Substitutions in a minibinder against a Myroides type II toxin-antitoxin RelE/ParE family toxin

Target sequence: MNYTKNMTYNIVILPSAIHDLDAIFEYYFLISKRILNSFKKEFDKTLKVLKSNPFFQIRYNDIRAISIKKFPYVIFFRVDPYKQMIHIVAVFNTSQNSDKYPV

Starting binder sequence: EPITFDEFLSLMERELGAMSSSDPKTLLRIFRLLRRRYLNYKYNDAPNPDDEDAARRAEEAYDEILDELFEIKKEVRRERRRRRRRRRRRRRRA

Modelled complex:
């Protein structure tokens, strides 16, 4: 199997972000499996964007942010350019108070 | 560290086995554990993302787990209703 590694970053979703995703999956599963699948698709698309270009504007404490299309969520992440790693730290609802954003 | 698909299935089967002996509090813990194992497998532990068959099989395994969780919730609700009916009948005395 051959895959392209040019200008790509590896993603690790930290336990805090797994916790956020767990809550989001439970929420959308209770509403509609179809909507849950749409969220999964948009989340995966957003990760693909990050893997090719993660250098979005820093918001605070070296944390960057990218919005998920069609859904009211923002992914917060850090970039380690030396190891070519992206650490997903949180997935937050955009209607939340900014005081609840991750450190 | 990535895990193989067979290792993922083994972990899921072990947690499902534990559900058969469980009270409601333990069932909620197991629900979250199974979902977290799936999320970690899909995004952190799964092998090469170019392997579309492995990704499809993981999604199918998760869907099966969701269906099992839903069926267990239904059985817990049926059992609570049966226990309430039995208590009402036992309190009546002839």
């Amino acid at each position: 199997m051959n895959y392209t590694k040019n200008m790509t970053y590896n993603i690790v979703i930290l336990p805090s972000a797994i916790h956020d995703l767990d809550a989001i999956f439970e929420y959308y599963f209770l509403i509609s499996k179809r909507i849950l699948n749409s969220f999964k698709k948009e989340f995966d698309k957003t990760l693909k964007v990050l893997k090719s270009n993660p250098f979005f504007q820093i918001r605070y404490n070296d944390i960057r942010a990218i919005s998920i299309k069609k859904f009211p969520y923002v992914i917060f992440f850090r970039v380690d350019p030396y190891k070519q790693m992206i650490h997903i730290v949180a997935v937050f609802n955009t209607s939340q108070n900014s005081d609840k954003y991750p450190v | 560290e990535p895990i193989t698909f067979d290792e993922f299935l083994s972990l899921m089967e072990r947690e499902l086995g534990a559900m058969s002996s469980s009270d409601p509090k333990t069932l909620l813990r197991i629900f979250r554990l199974l979902r977290r194992r799936y999320l970690n497998y899909k995004y952190n532990d799964a092998p090469n993302p170019d392997d579309e068959d492995a990704a499809r099989r993981a999604e199918e395994a998760y869907d099966e787990i969701l269906d099992e969780l839903f069926e267990i919730k239904k059985e817990v609700r049926r059992e609570r209703r049966r226990r309430r009916r039995r208590r009402r009948r036992r309190r009546r005395r002839a």

All structures and outcomes here were computed rather than measured, and each comparison is a prediction of binding based on how a model scored the interface.

1. R35V replaced an arginine in the binder's second helix that formed salt bridges with target D22 and E26, hydrogen-bonded to the D22 backbone and lay against F25. The design scored far above the starting binder and became the baseline. V35 kept only the F25 contact, but binder L27, L28 and F31 gained packing on target F29, E26 and F25, respectively. A compact nonpolar side chain probably let the helices settle together, which outweighed the lost charge pairs.

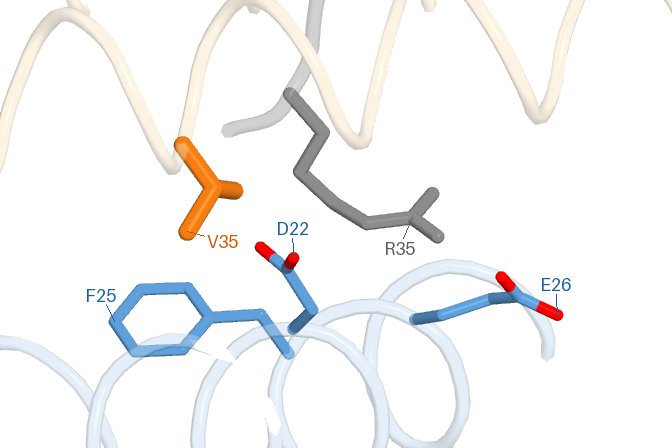
R35V beside target D22, F25 and E26, with the old side chain in gray, the new one in orange and target residues in blue. Here and below, any dashes link polar atoms that lie close in one sampled model; the text follows the consensus of the predictions, so the two can differ.

2. F31Y/K42M changed two residues in the same helix: F31 packed against target F25, E26, F29 and L36, while K42 paired with target D44. This round scored far below the baseline. Neither new residue held a steady contact, and binder L27 and L28 lost packing too. A hydroxyl may have been hard to accommodate in the largely nonpolar site around F31, though this round could not separate that from the lost salt bridge.

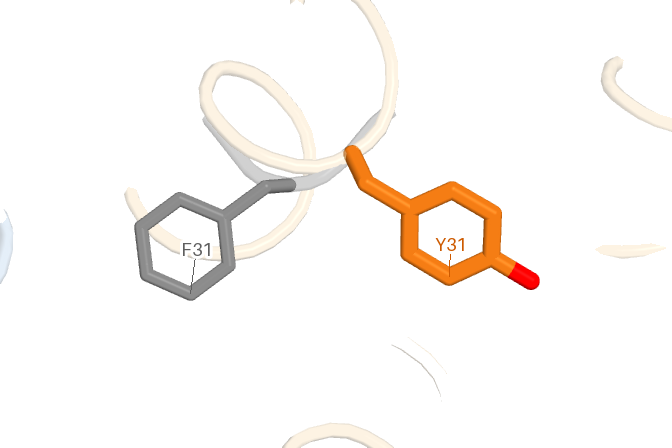
F31Y with the old binder laid onto the new pose, where no target residue is near enough to draw.

3. L66I altered a leucine in the third helix that rested on target F29 and L36. The score was level with the baseline, so leucine stayed. I66 kept L36 and traded F29 for K33, suggesting that either aliphatic shape could fill this spot.

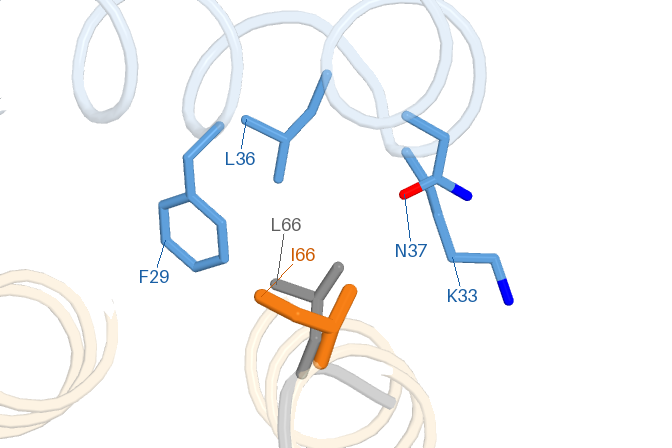
L66I with target F29, K33, L36 and N37.

4. D50E/Y62F combined a loop residue that had no steady target contact with a third-helix tyrosine that lay against target K40. The pair scored about the same as the baseline and was not kept. E50 stayed off the target and F62 still packed on K40, which gained a salt bridge from binder D63 and lost a hydrogen bond from binder Y38. The hydroxyl at position 62 appeared dispensable.

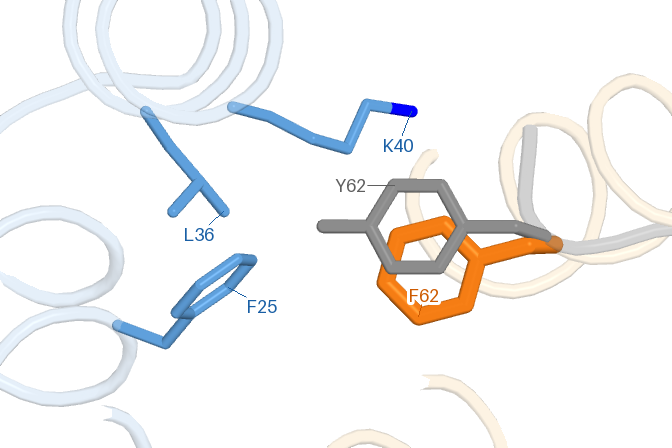
Y62F with target F25, L36 and K40.

5. F70L shrank a third-helix residue whose ring reached target F29, S32, K33 and L36. It scored below the baseline. L70 touched only K33, and binder L27 and L28 came away from F29. Leucine was probably too small to cover the surface that the ring had spanned.

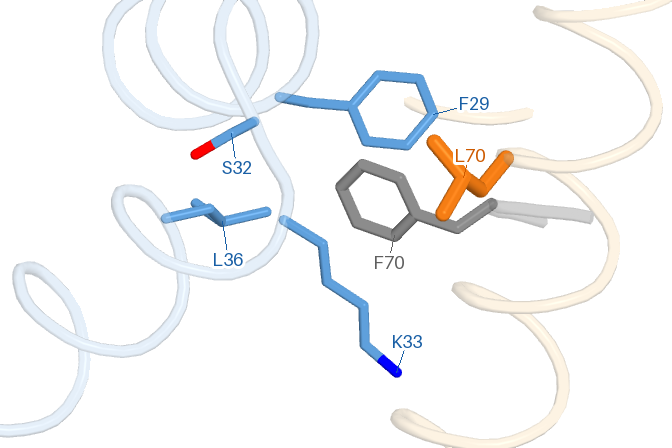
F70L with target F29, S32, K33 and L36.

6. L69G removed the neighboring side chain, which packed on target F29. The result fell below the baseline. G69 only grazed F29, so the likely cost was lost cover for that ring, perhaps compounded by glycine's tendency to loosen a helix.

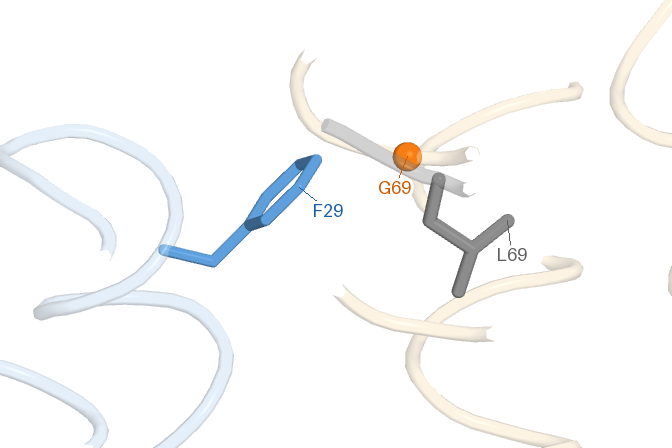
L69G beside target F29.

7. E59Q/K73V replaced two charged residues in the third helix. E59 formed a salt bridge with target K40 while sitting near the like charge of D44, and K73 packed on target F29 and L30 and hydrogen-bonded to their backbone. Together they scored far below the baseline. Q59 made little contact, and V73 kept only the packing on F29. Valine cannot donate hydrogen bonds to the carbonyls at the end of that target helix, and glutamine cannot form a salt bridge, so either loss may have mattered.

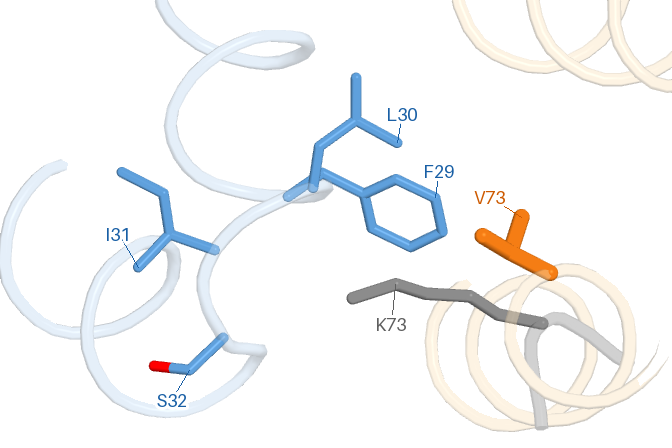
K73V with target F29, L30, I31 and S32.

8. L28D/R32G acted on the second helix, where L28 lay across target E26, F29 and L30, and R32 formed salt bridges with target D22 and E26. The design landed far below the baseline. D28 had no steady contact and G32 hardly reached D22. The pair stripped away nonpolar packing and a positive charge while adding an acid near an acidic surface, all plausible costs whose shares remained unknown.

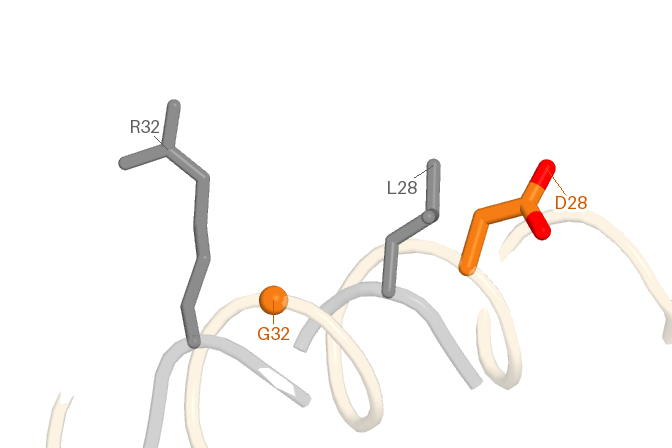
L28D/R32G with the old binder laid onto the new pose and no target residue within drawing range.

9. L39F/Y43H changed the far end of the second helix. L39 packed on target I13 and L21, and Y43 touched target I11, I13 and L47 and hydrogen-bonded to D44. The score matched the baseline, and neither substitution was kept. F39 added contacts with target F25 and F43, while H43 retained only I13. A gain may have offset a loss, or this region may simply have been tolerant.

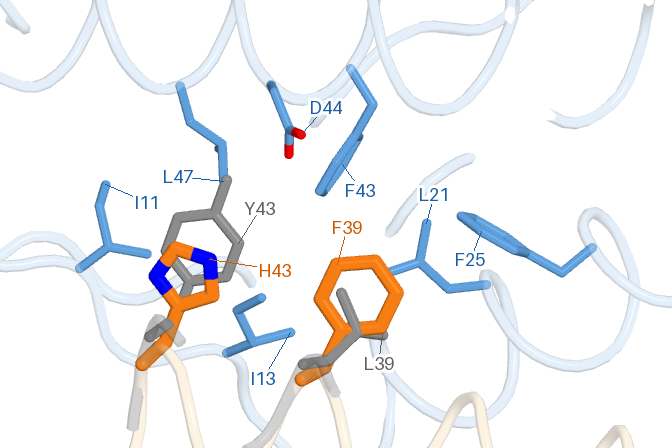
L39F/Y43H with target I11, I13, L21, F25, F43, D44 and L47.

10. L34I/Y62F paired a second-helix leucine that had no steady target contact with the tyrosine lying on target K40. This design scored above the baseline and replaced it, carrying both substitutions forward alongside R35V. I34 stayed off the target, F62 kept its packing, and K40 again exchanged the hydrogen bond from binder Y38 for a salt bridge with binder D63. That exchange had brought no gain in round 4, so it did not explain the result. I34 may have adjusted the binder's own packing, alone or together with F62.

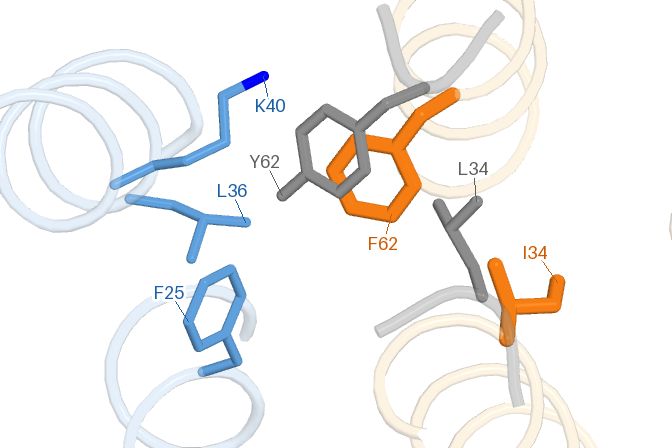
L34I/Y62F with target F25, L36 and K40.

11. K42I/E68K changed the lysine paired with target D44 and a third-helix glutamate with no steady contact. The design scored on a par with the new baseline and was set aside. Neither new residue engaged the target, and binder D63 switched from target K40 to K33. The D44 salt bridge therefore looked expendable, which pointed to F31Y as the likelier cause of the drop in round 2.

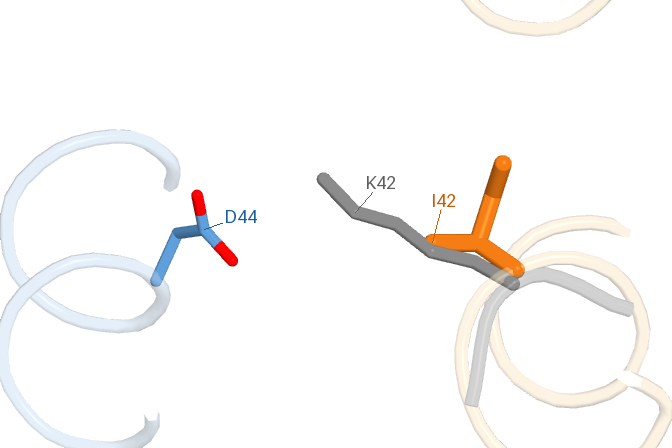
K42I beside target D44.

12. L39Y/D50T replaced the leucine that now rested on target I18 and L21, along with the loop aspartate that had no steady contact. The score was essentially unchanged, and the baseline stood. Y39 packed on target I13, L21, F25 and F43 and hydrogen-bonded to D44, while T50 stayed clear. As in round 9, a ring at position 39 reached more of the target without a predicted benefit.

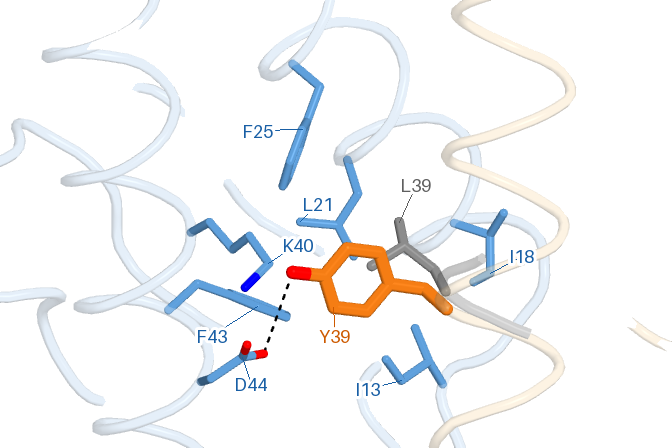
L39Y with target I13, I18, L21, F25, K40, F43 and D44.

13. L39M/L66F altered the same leucine on target I18 and L21, plus the third-helix leucine on target L36. It came in below the baseline. M39 packed on target L21, F25 and F43, but F66 left L36 and only brushed K40. Binder R32 lost its salt bridge to target D22, and binder E59 its bridge to K40. Since position 39 had accepted larger residues, poor fit of a ring at 66 was the likelier cause, although it was not tested alone.

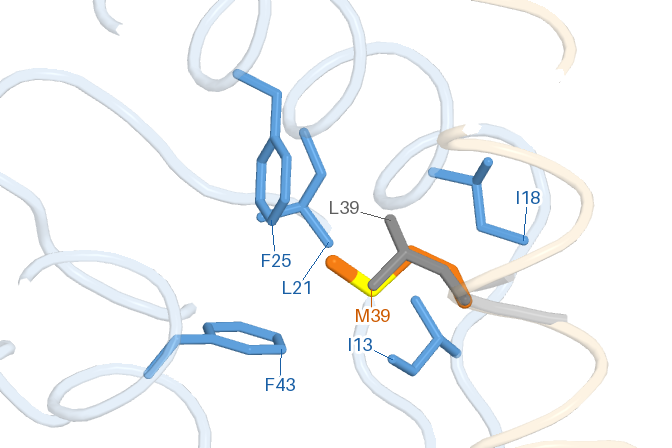
L39M with target I13, I18, L21, F25 and F43.

14. P47N replaced a loop proline with no steady target contact. It scored level with the baseline and was not retained. N47 also stayed off the target. Binder R32 lost its bridge to target D22 here too, suggesting that this loss alone did not account for round 13.

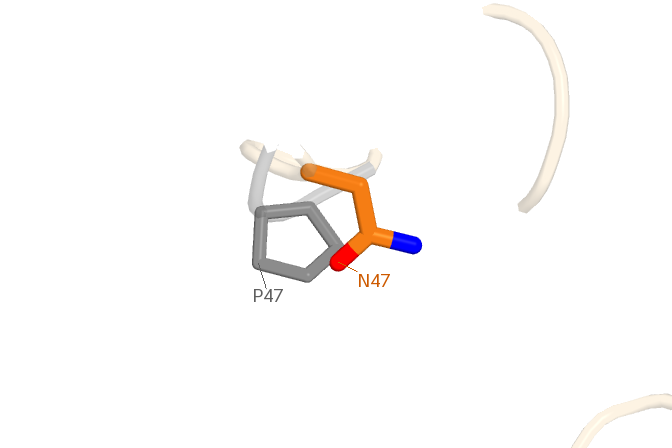
P47N, with no target residue near enough to draw.

15. R89I changed an arginine late in the third helix that made no steady contact with the target. The score held steady, leaving the baseline in place. I89 was just as uninvolved, consistent with a position outside the interface.

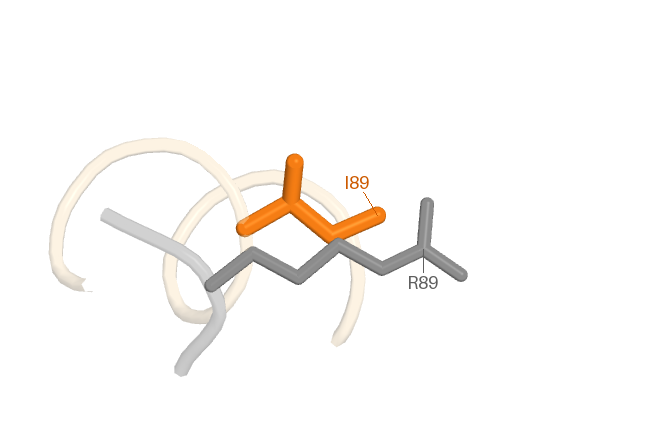
R89I, with no target residue within drawing range.

16. D67S replaced a third-helix aspartate that formed a salt bridge with target K33. The design scored alongside the baseline and was not adopted. S67 hydrogen-bonded to the same lysine, so a neutral polar partner appeared sufficient.

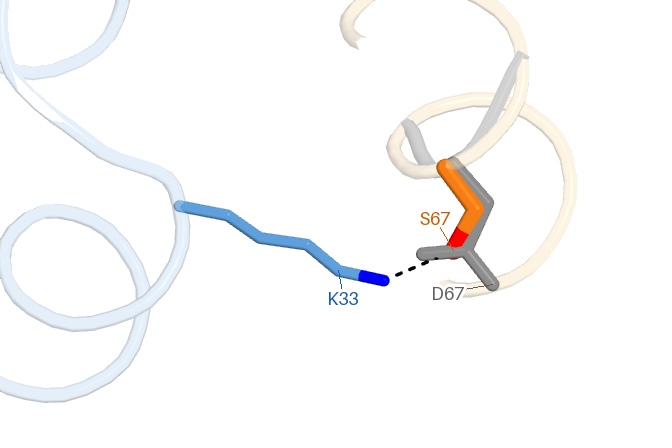
D67S beside target K33.

17. A46P put proline in place of a loop alanine that had no steady target contact. Its score was comparable to the baseline, and alanine remained. P46 made no steady contact either, and the loop apparently tolerated the stiffer backbone.

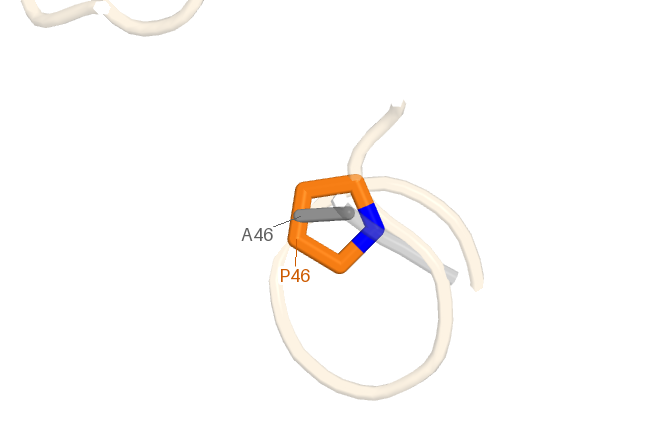
A46P, with no target residue close enough to show.

18. Y43V shortened the tyrosine that packed on target I13, F43 and L47 and hydrogen-bonded to D44. It scored neither above nor below the baseline, which was kept. V43 touched only target I11 and I13. As with H43, contact with I13 survived, and the ring's further reach seemed unnecessary.

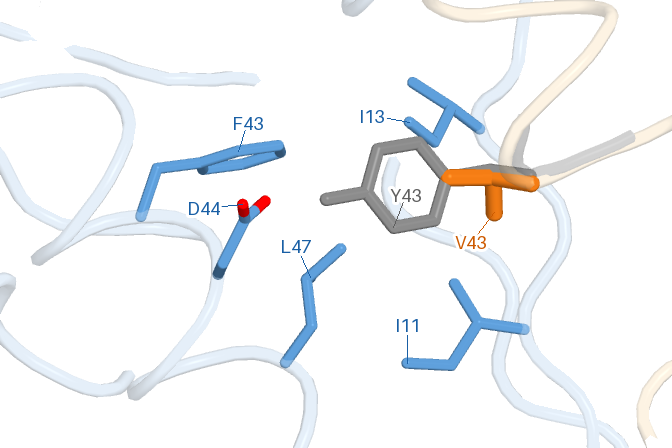
Y43V with target I11, I13, F43, D44 and L47.

19. L39I/N40D changed the leucine on target I18 and L21 and an adjacent asparagine that only skimmed I18. The pair scored about even with the baseline and was not kept. I39 packed on target I13 and L21, while D40 remained marginal. Every residue tried at position 39 had reached L21, which may have been all that this site required.

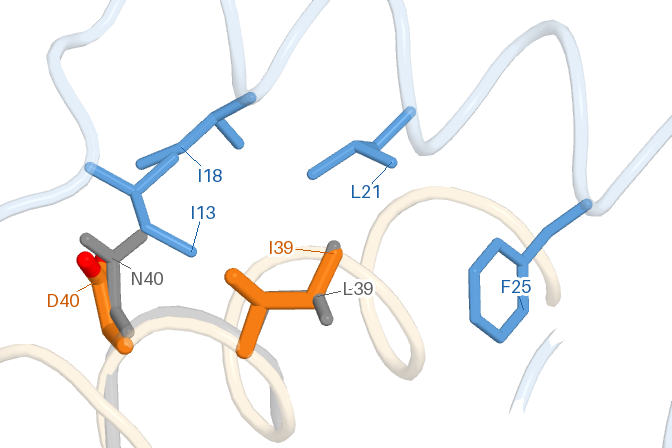
L39I/N40D with target I13, I18, L21 and F25.

The best design was that of round 10, carrying L34I/R35V/Y62F. It scored far above the starting binder, and its interface was predicted with confidence.

Final binder sequence: EPITFDEFLSLMERELGAMSSSDPKTLLRIFRLIVRRYLNYKYNDAPNPDDEDAARRAEEAFDEILDELFEIKKEVRRERRRRRRRRRRRRRRA

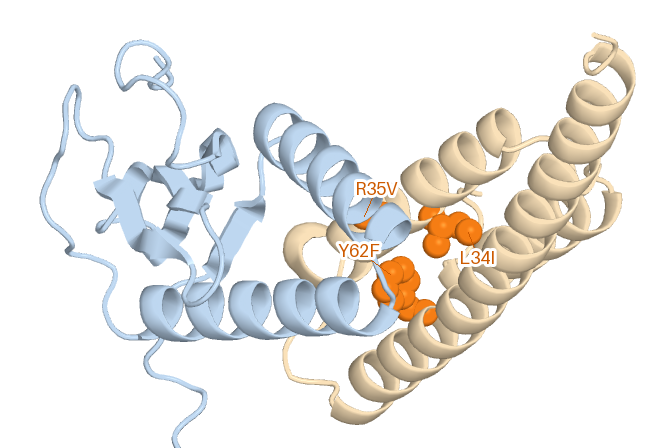
The final complex, with the target in pale blue, the binder in pale orange and side chains that differ from the start as orange spheres.

The predictions favored close nonpolar packing around target F25, F29, L30 and L36. The clearest single-substitution evidence was for valine over arginine at binder position 35, phenylalanine over leucine at 70 and leucine over glycine at 69. Paired substitutions also supported keeping L28, F31 and an aliphatic residue at 66, along with I34 and F62 in combination. Around that patch, the favored design placed binder R32 against target D22 and E26, binder K73 on the target backbone near F29, and binder E59 against target K40, although none of these was tested alone.

The predictions were more permissive toward target I13, L21 and D44, where binder position 39 accepted aliphatic or aromatic residues and positions 42 and 43 could give up their polar contacts. Serine served at binder 67, and the loop and tail substitutions offered no gain. The changes to avoid were those that shrank the side chains surrounding target F29 and, less certainly, those that put a hydroxyl at binder 31, an acid at 28 or a ring at 66.